Q: The target is a peptidylprolyl isomerase from leotiomyceta.

Target sequence: MKATFFVAAAVLGLASAGELKIDVTRKVKCERKTKAGDSVAMHYRGTLQDTGKQFDASYDRGQPFRFNLGSGQVIKGWDQGLLDMCIGEKRTLTIPPEFGYGERGIGPIPGGATLVFETELLSIDGVETPEKIEEVEDEAKEAEDVPAEETKEEEEGKSEL

Starting binder: NKEEEFKKKFKKVMKKDVEEYKSKGLSAEKLFRDNYILAIEPLMDEFGIDPEKALEYAKSLFQ

Modelled complex:
Amino acid sequence: MKATFFVAAAVLGLASAGELKIDVTRKVKCERKTKAGDSVAMHYRGTLQDTGKQFDASYDRGQPFRFNLGSGQVIKGWDQGLLDMCIGEKRTLTIPPEFGYGERGIGPIPGGATLVFETELLSIDGVETPEKIEEVEDEAKEAEDVPAEETKEEEEGKSEL
Amino acid sequence: NKEEEFKKKFKKVMKKDVEEYKSKGLSAEKLFRDNYILAIEPLMDEFGIDPEKALEYAKSLFQ
């Protein structure tokens, strides 16, 4: 029963209920990525997963949100989900309640809610913001350079991970 | 003494925002609303502080 599958192993990398999910929705090439301790500025839009209803958005206030990454200043889903991020990168974070506001909720967020945050990194204090953001195509699965039917690897989604 | 720990950490965490909002003529209430869900509420939850007390403290930093 050992998977003769490529390992693919399927079960790996599963997103399960209760796990923080990080989807990079605009990939950017850069040399300097966020790390714990950085002071960063973000735009974001937060919605409830089950209803799609927006509960907060920095765009509506005209002010980006600034915080120290990795410091416990924000919910766990943000402190963990916004590491290794290039200026100009966008991510959608799906944050289960254990990484968000738990069973108690807050204001428009009911207890037990899974949150979806669309985020965009605007700047890192002390780091020069590139005049031109070098966006990379999604799906960098290196497919073609692998002989012909690659895909497997990243094929795999996901591939080897 | 959780209230005192909250005040100490709130002041430290929000220091730059308080300075910037004051310099722009923006209110403590706006700072509180703008940062409530992502930054202030997690801190209130950590120390068991209710929103009215937290807002009252935020206002005191503007005076």

A: Every structure and outcome here is a computed view of the interface, not a laboratory measurement.

Q: The starting design is the first reference. Do threonine in place of Val13 and asparagine in place of Ile37 make a better binder?

A: No, a poorer one is predicted, with no reliable pose. The binder's Val13, in helix 1, lies against target Gln73. Its loop residue Ile37 packs against target Asp56, Tyr101 and Pro108, and hydrogen-bonds to Tyr101 through the backbone. Both swaps make a greasy contact polar, so either could be responsible.

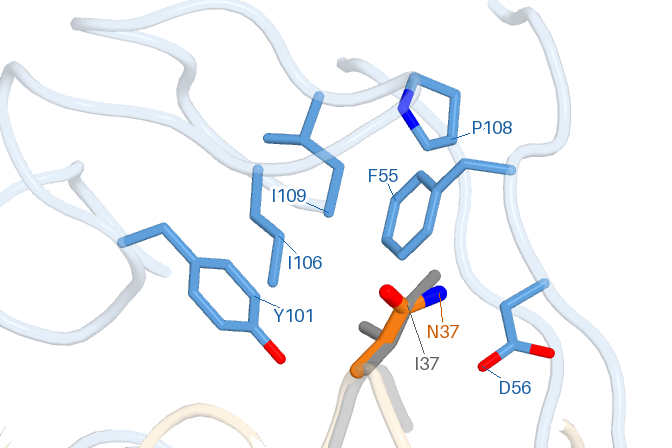
Asparagine in place of Ile37 near target Asp56, Tyr101 and Pro108, with the old side chain gray, the new one orange and target residues blue. Here and below, any dashes link polar atoms that lie close in one sampled model; some don't hold up in repeat predictions, and the text doesn't count them.

Q: With isoleucine in place of Val13, valine in place of Lys30 and valine in place of Leu38, does the binder hold on as well?

A: No, it is predicted to hold less well, and its placement is uncertain. Lys30 in helix 2 only grazes target Arg61, but the loop's Leu38 sits among target Tyr44, Phe65, Trp78 and Phe117. Valine may be too short for that aromatic pocket.

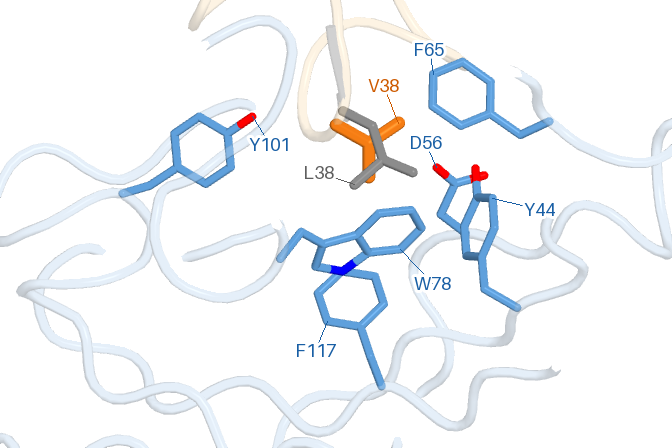
Valine in place of Leu38, with target Tyr44, Phe65, Trp78 and Phe117.

Q: How would you classify the effect of alanine in place of Ile37, histidine in place of Glu41 and leucine in place of Asp45?

A: Predicted binding decreases, and no dependable pose emerges. Alanine removes most of the side chain at 37, while the other swaps remove the helix 3 acids that form salt bridges with target Arg104. These effects cannot be separated here.

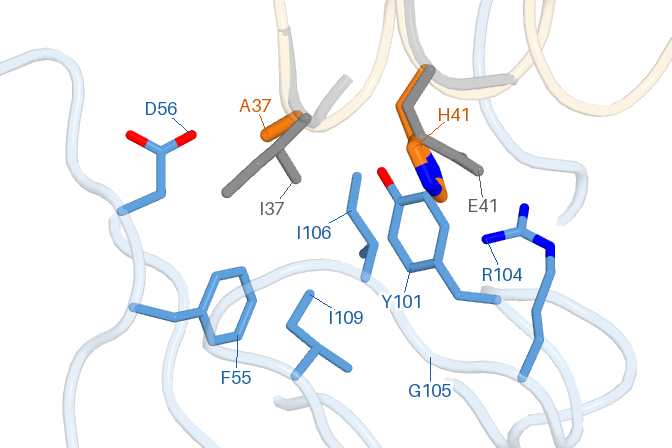
Alanine in place of Ile37 and histidine in place of Glu41, overlaid on the reference pose near target Tyr101, Arg104 and Ile106.

Q: Is the binder better with isoleucine in place of Lys16 and lysine in place of Leu38?

A: No, it is predicted to be poorer, with no trustworthy pose. Lys16 in helix 1 merely brushes target Asp125. The likelier problem is lysine at 38, since burying a charge among aromatic rings is costly.

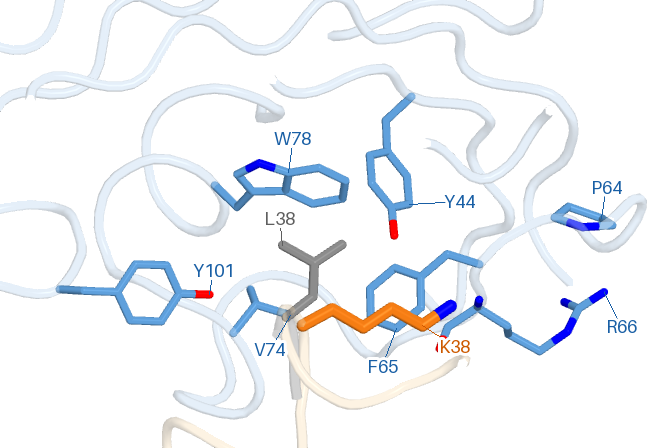
Lysine in place of Leu38, overlaid on the reference pose near target Tyr44, Phe65 and Trp78.

Q: Does it keep its grip with arginine in place of Tyr36, phenylalanine in place of Ile37 and glutamate in place of Leu38?

A: No, the predicted grip weakens and the pose is unresolved. These loop swaps replace the tyrosine resting on target Ile106, enlarge residue 37 and again put a charge in the pocket residue's position.

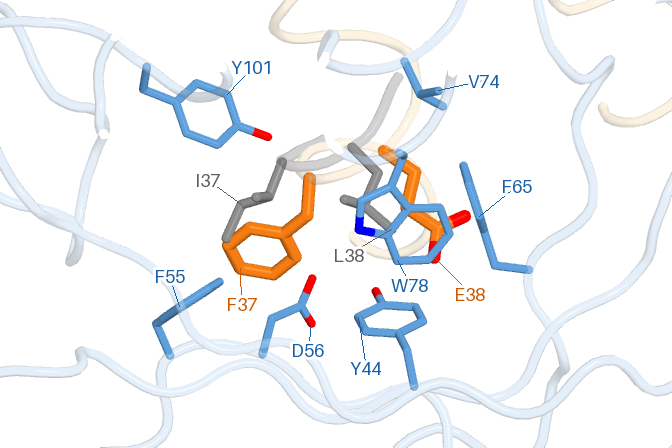
Phenylalanine in place of Ile37 and glutamate in place of Leu38, overlaid on the reference pose near target Phe55, Phe65 and Trp78.

Q: What is the effect of tryptophan in place of Asp34, tryptophan in place of Asn35 and tyrosine in place of Asp45?

A: Computed binding decreases, without a credible pose. In helix 2, Asp34 pairs with target Arg61 and Asn35 lies against target Phe65. Large rings may crowd this stretch, and neither the salt bridge to Arg61 nor Asp45's to target Arg104 can survive.

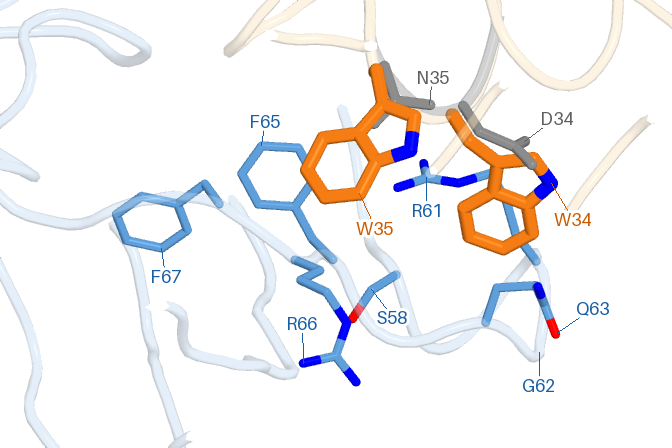
Tryptophans in place of Asp34 and Asn35, overlaid on the reference pose near target Arg61 and Phe65.

Q: Do asparagine in place of Asp17 and leucine in place of Glu41 give a better binder?

A: Yes, it is predicted to be better, and becomes the reference. In helix 1, Asp17 has no steady contact, whereas asparagine hydrogen-bonds to the backbone of target Arg66. Leu41 gives up the salt bridge to target Arg104 but keeps the contact with target Ile106, a natural partner for leucine. Either swap could drive the gain, which comes despite Tyr36 and Ile37 losing some packing.

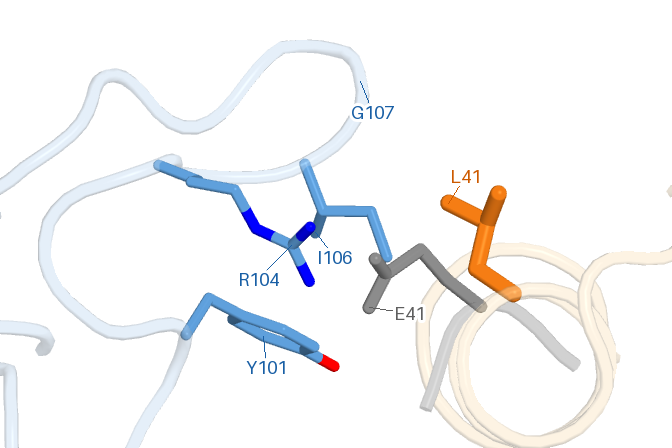
Leucine in place of Glu41, with target Arg104 and Ile106.

Q: Does it hold as well with methionine in place of Lys16, leucine in place of Lys24 and tryptophan in place of Leu41?

A: No, a weaker hold is predicted. Met16 trades what is now a salt bridge with target Asp125 for packing on target Ser39, Arg66 and Phe67. Leu24, also in helix 1, loses a hydrogen bond to target Gln63, and Trp41 still rests on target Ile106. The added packing apparently fails to repay the polar losses.

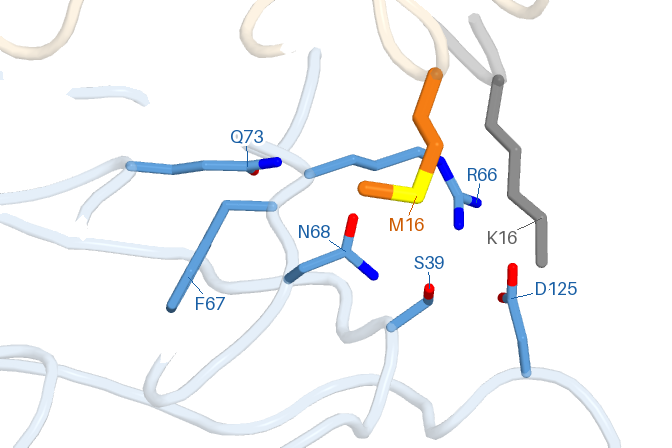
Methionine in place of Lys16, with target Ser39, Arg66, Phe67 and Asp125.

Q: How do you classify glycine in place of Leu26, serine in place of Asp34 and valine in place of Ala39?

A: As a decrease in predicted binding. Gly26, in the first loop, loses touch with target Gln63. Ser34 keeps the backbone hydrogen bond to target Arg61 but loses the packing and salt bridge. Val39, beside the pocket residue, adds target Gln73 to alanine's contact with Phe65, seemingly too little compensation.

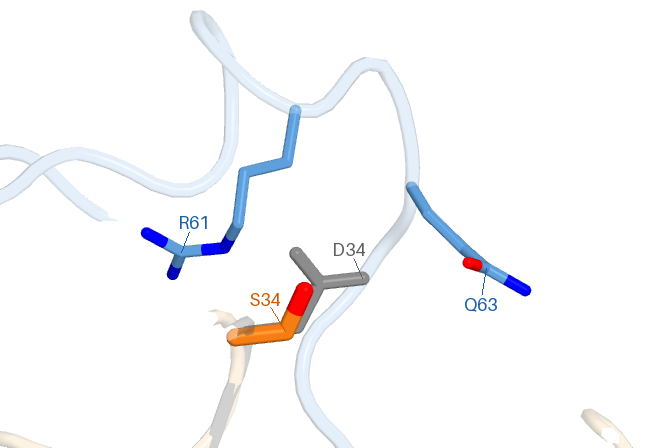
Serine in place of Asp34, with target Arg61 and Gln63.

Q: Is it a better binder with threonine in place of Ala39, histidine in place of Asp45 and lysine in place of Leu55?

A: Yes, the prediction is better, and this becomes the reference. Thr39 leaves target Phe65 to pack on Gln73 and hydrogen-bond to its backbone, which valine's side chain cannot do. His45 exchanges the bridge to target Arg104 for packing on Ile106. Position 55, in helix 4, has no steady contact either way. The binder's Asn17 also gains a hydrogen bond to target Gln73, though Lys16 loses its salt bridge. No single swap can take the credit.

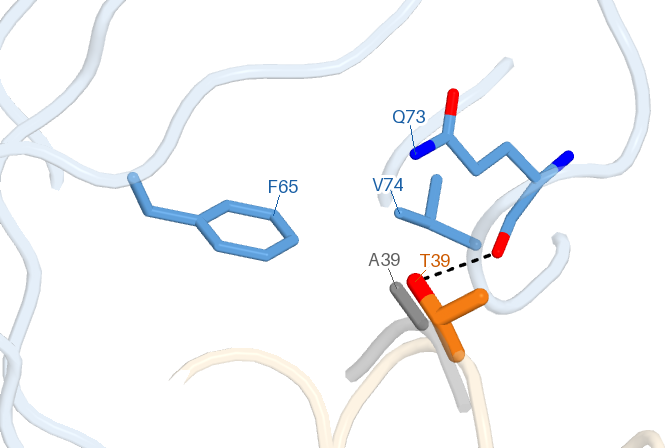
Threonine in place of Ala39, with target Phe65 and Gln73.

Q: Does the hold survive proline in place of Lys16, arginine in place of Glu20 and arginine in place of Leu26?

A: No, it is predicted to be far weaker. Pro16 loses a hydrogen bond to target Ser39 and may distort helix 1. Arg20, in the same helix, turns a salt bridge with target Arg66 into a meeting of like charges. Arg26 gains a hydrogen bond to target Gln63, but the binder's Asn17 and Lys30 lose bonds elsewhere.

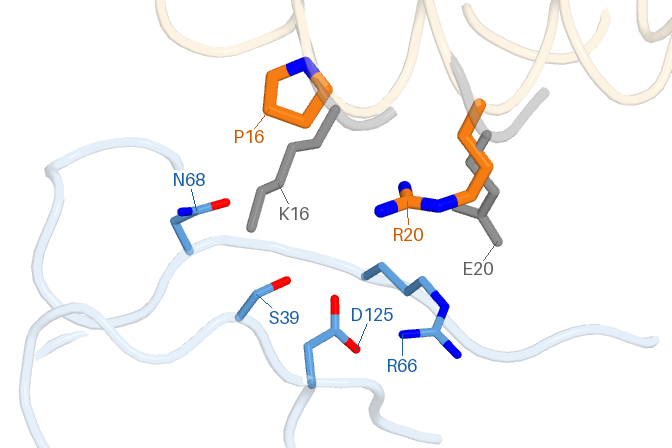
Arginine in place of Glu20 and proline in place of Lys16, with target Ser39, Arg66 and Asp125.

Q: What do methionine in place of Leu26 and arginine in place of Leu41 do to binding?

A: Predicted binding decreases sharply. Met26 packs more closely on target Gln63. Arg41 still meets target Ile106 but brings positive charge near Arg104, and repulsion may contribute. The binder's Asn17 and Thr39 also lose their hydrogen bonds to target Gln73.

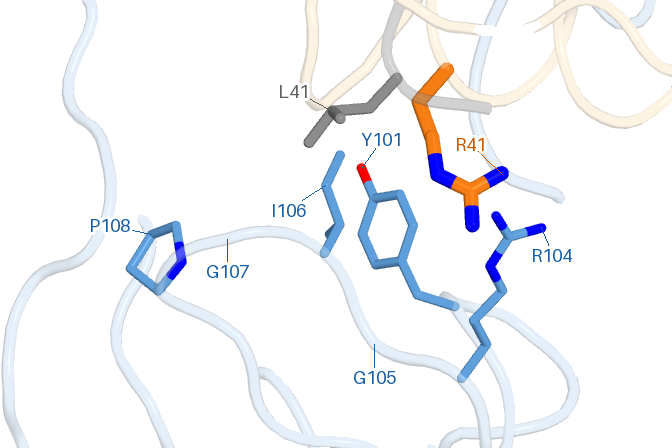
Arginine in place of Leu41, with target Arg104 and Ile106.

Q: Do methionine in place of Leu38, lysine in place of Thr39 and arginine in place of His45 improve the binder?

A: Yes, it is predicted to be better, and the reference now carries all three. Flexible, nonpolar Met38 keeps the aromatic pocket contacts, though not leucine's contact with target Ile75. Lys39 reaches farther than threonine, lying along target Phe65, Phe67 and Gln73 and hydrogen-bonding to Gln73 and the Arg66 backbone. Arg45 stays on target Ile106 and adds a hydrogen bond to the Gly105 backbone, so a like charge near Arg104 is tolerable in this combination.

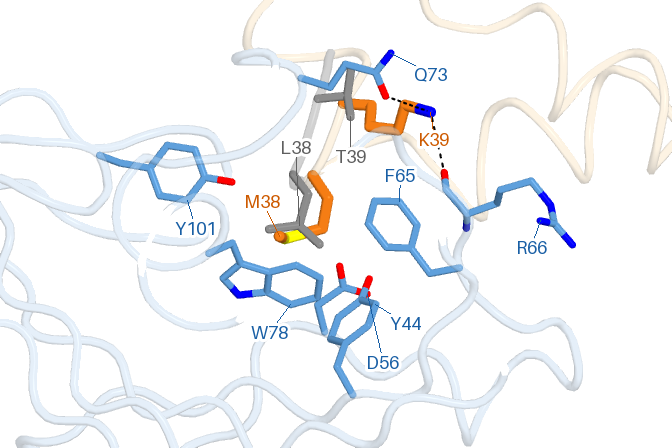
Methionine in place of Leu38 and lysine in place of Thr39, with target Phe65, Arg66, Gln73 and Trp78.

Q: Does it hold on as well with histidine in place of Tyr21, valine in place of Ile37 and isoleucine in place of Leu41?

A: No, the modelled hold is much weaker. His21 in helix 1 only skims target Gln63, where tyrosine packs. Val37 loses target Pro108, and both it and Ile41 now pack on target Tyr101. These modest changes do not readily explain so large a drop.

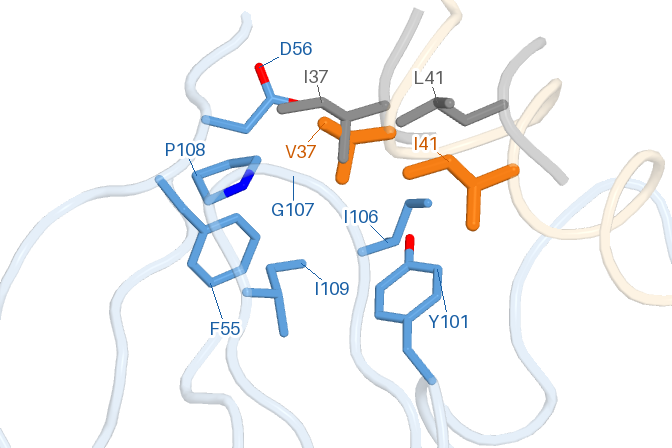
Valine in place of Ile37 and isoleucine in place of Leu41, with target Tyr101, Ile106 and Pro108.

Q: How would you classify tyrosine in place of Glu20, isoleucine in place of Leu26 and phenylalanine in place of Leu41?

A: As a large decrease in predicted binding. Tyr20 gives up the salt bridge to target Arg66 for a hydrogen bond to Gln63. Residue 26 stays marginal, and Phe41 adds target Tyr101 to its Ile106 contact. The lost charge pair is a plausible cause, though the ring at 41 may also fit poorly.

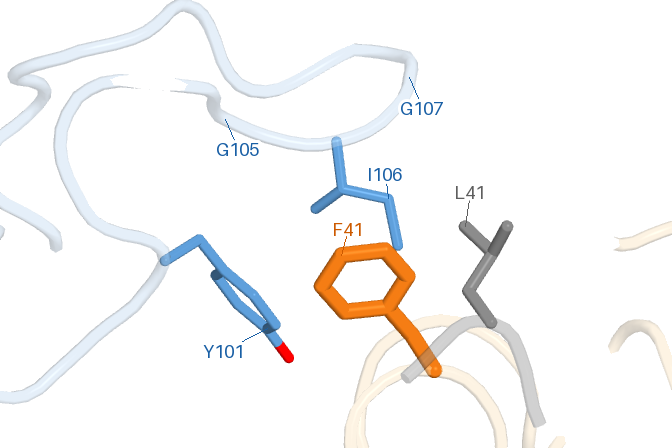
Phenylalanine in place of Leu41, with target Tyr101 and Ile106.

Q: Is the binder better with leucine in place of Met38, leucine in place of Lys39 and glutamate in place of Leu41?

A: No, it is predicted to be poorer. Leu38 fills the same pocket, but Leu39 loses target Phe67 and lysine's hydrogen bonds. Glu41 touches target Ile106 without recovering its original salt bridge, and the binder's Arg45 lets go of target Gly105. The missing hydrogen bonds may account for the loss.

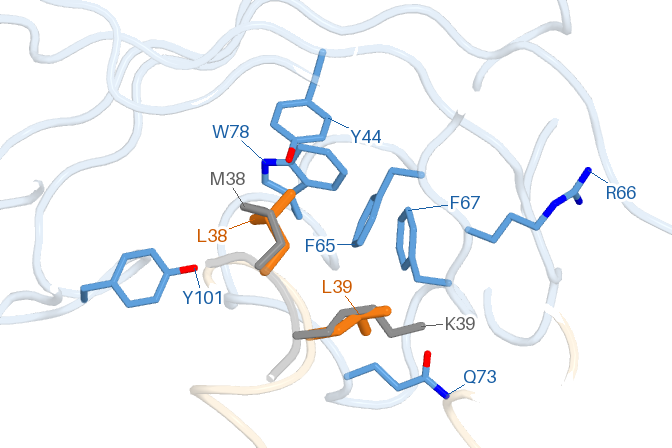
Leucines in place of Met38 and Lys39, with target Phe65, Arg66, Phe67 and Gln73.

Q: Does it still hold with tryptophan in place of Lys39 and lysine in place of Arg45?

A: It is predicted to hold far less well, with no convincing pose. Rigid tryptophan probably cannot follow lysine's path to target Arg66 and Gln73. Lysine at 45 keeps the charge but may not reproduce arginine's bond to target Gly105.

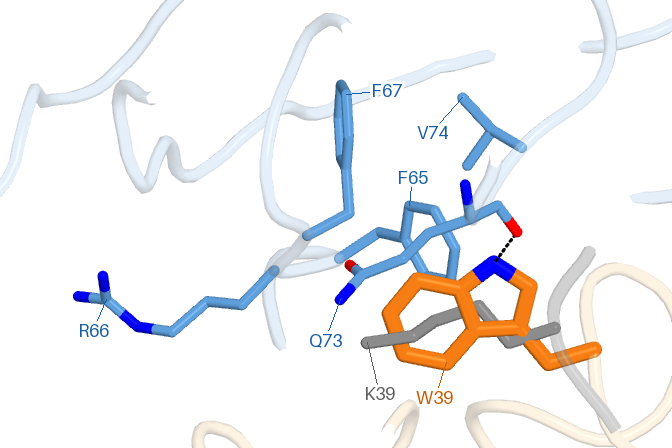
Tryptophan in place of Lys39, with target Phe65, Arg66, Phe67 and Gln73.

Q: Which design is best overall?

A: The reference carrying Asn17, Met38, Lys39, Leu41, Arg45 and Lys55. It is predicted to bind far better than the start, with a confidently modelled interface.

Final binder: NKEEEFKKKFKKVMKKNVEEYKSKGLSAEKLFRDNYIMKILPLMREFGIDPEKAKEYAKSLFQ

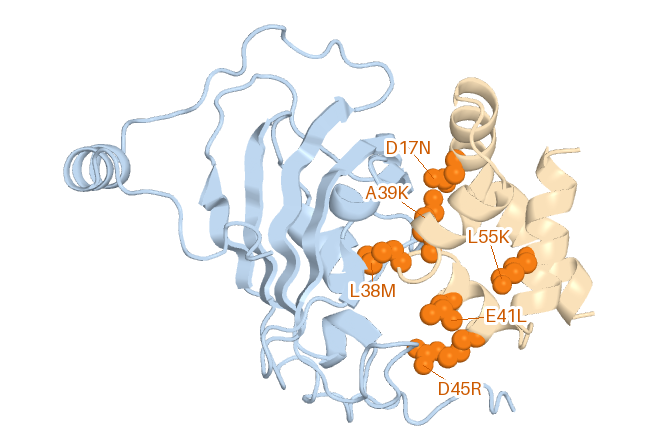
The final complex, with the target pale blue, the binder pale orange and side chains that differ from the start as orange spheres.

Q: What does this target want from a binder?

A: The predictions favor a hydrophobic core in the binder's loop: isoleucine at 37 against target Phe55, Asp56 and Pro108, and methionine or leucine at 38 in the aromatic pocket. At 39 they favor a slender hydrogen-bond donor, with lysine reaching target Arg66 and Gln73. In helix 3, Leu41 and Arg45 cover target Ile106, and the original salt bridges to Arg104 appear dispensable.

Around that core, they favor keeping the binder's Lys16, Glu20 and Asp34 opposite target Asp125, Arg66 and Arg61, with Asn17 bonding to the Arg66 backbone. They disfavor charged or short side chains at 38, replacing Ile37 or Glu20, purely nonpolar or bulky residues at 39, and rings or positive charge at 41. Because every round combines swaps, each preference remains an inference.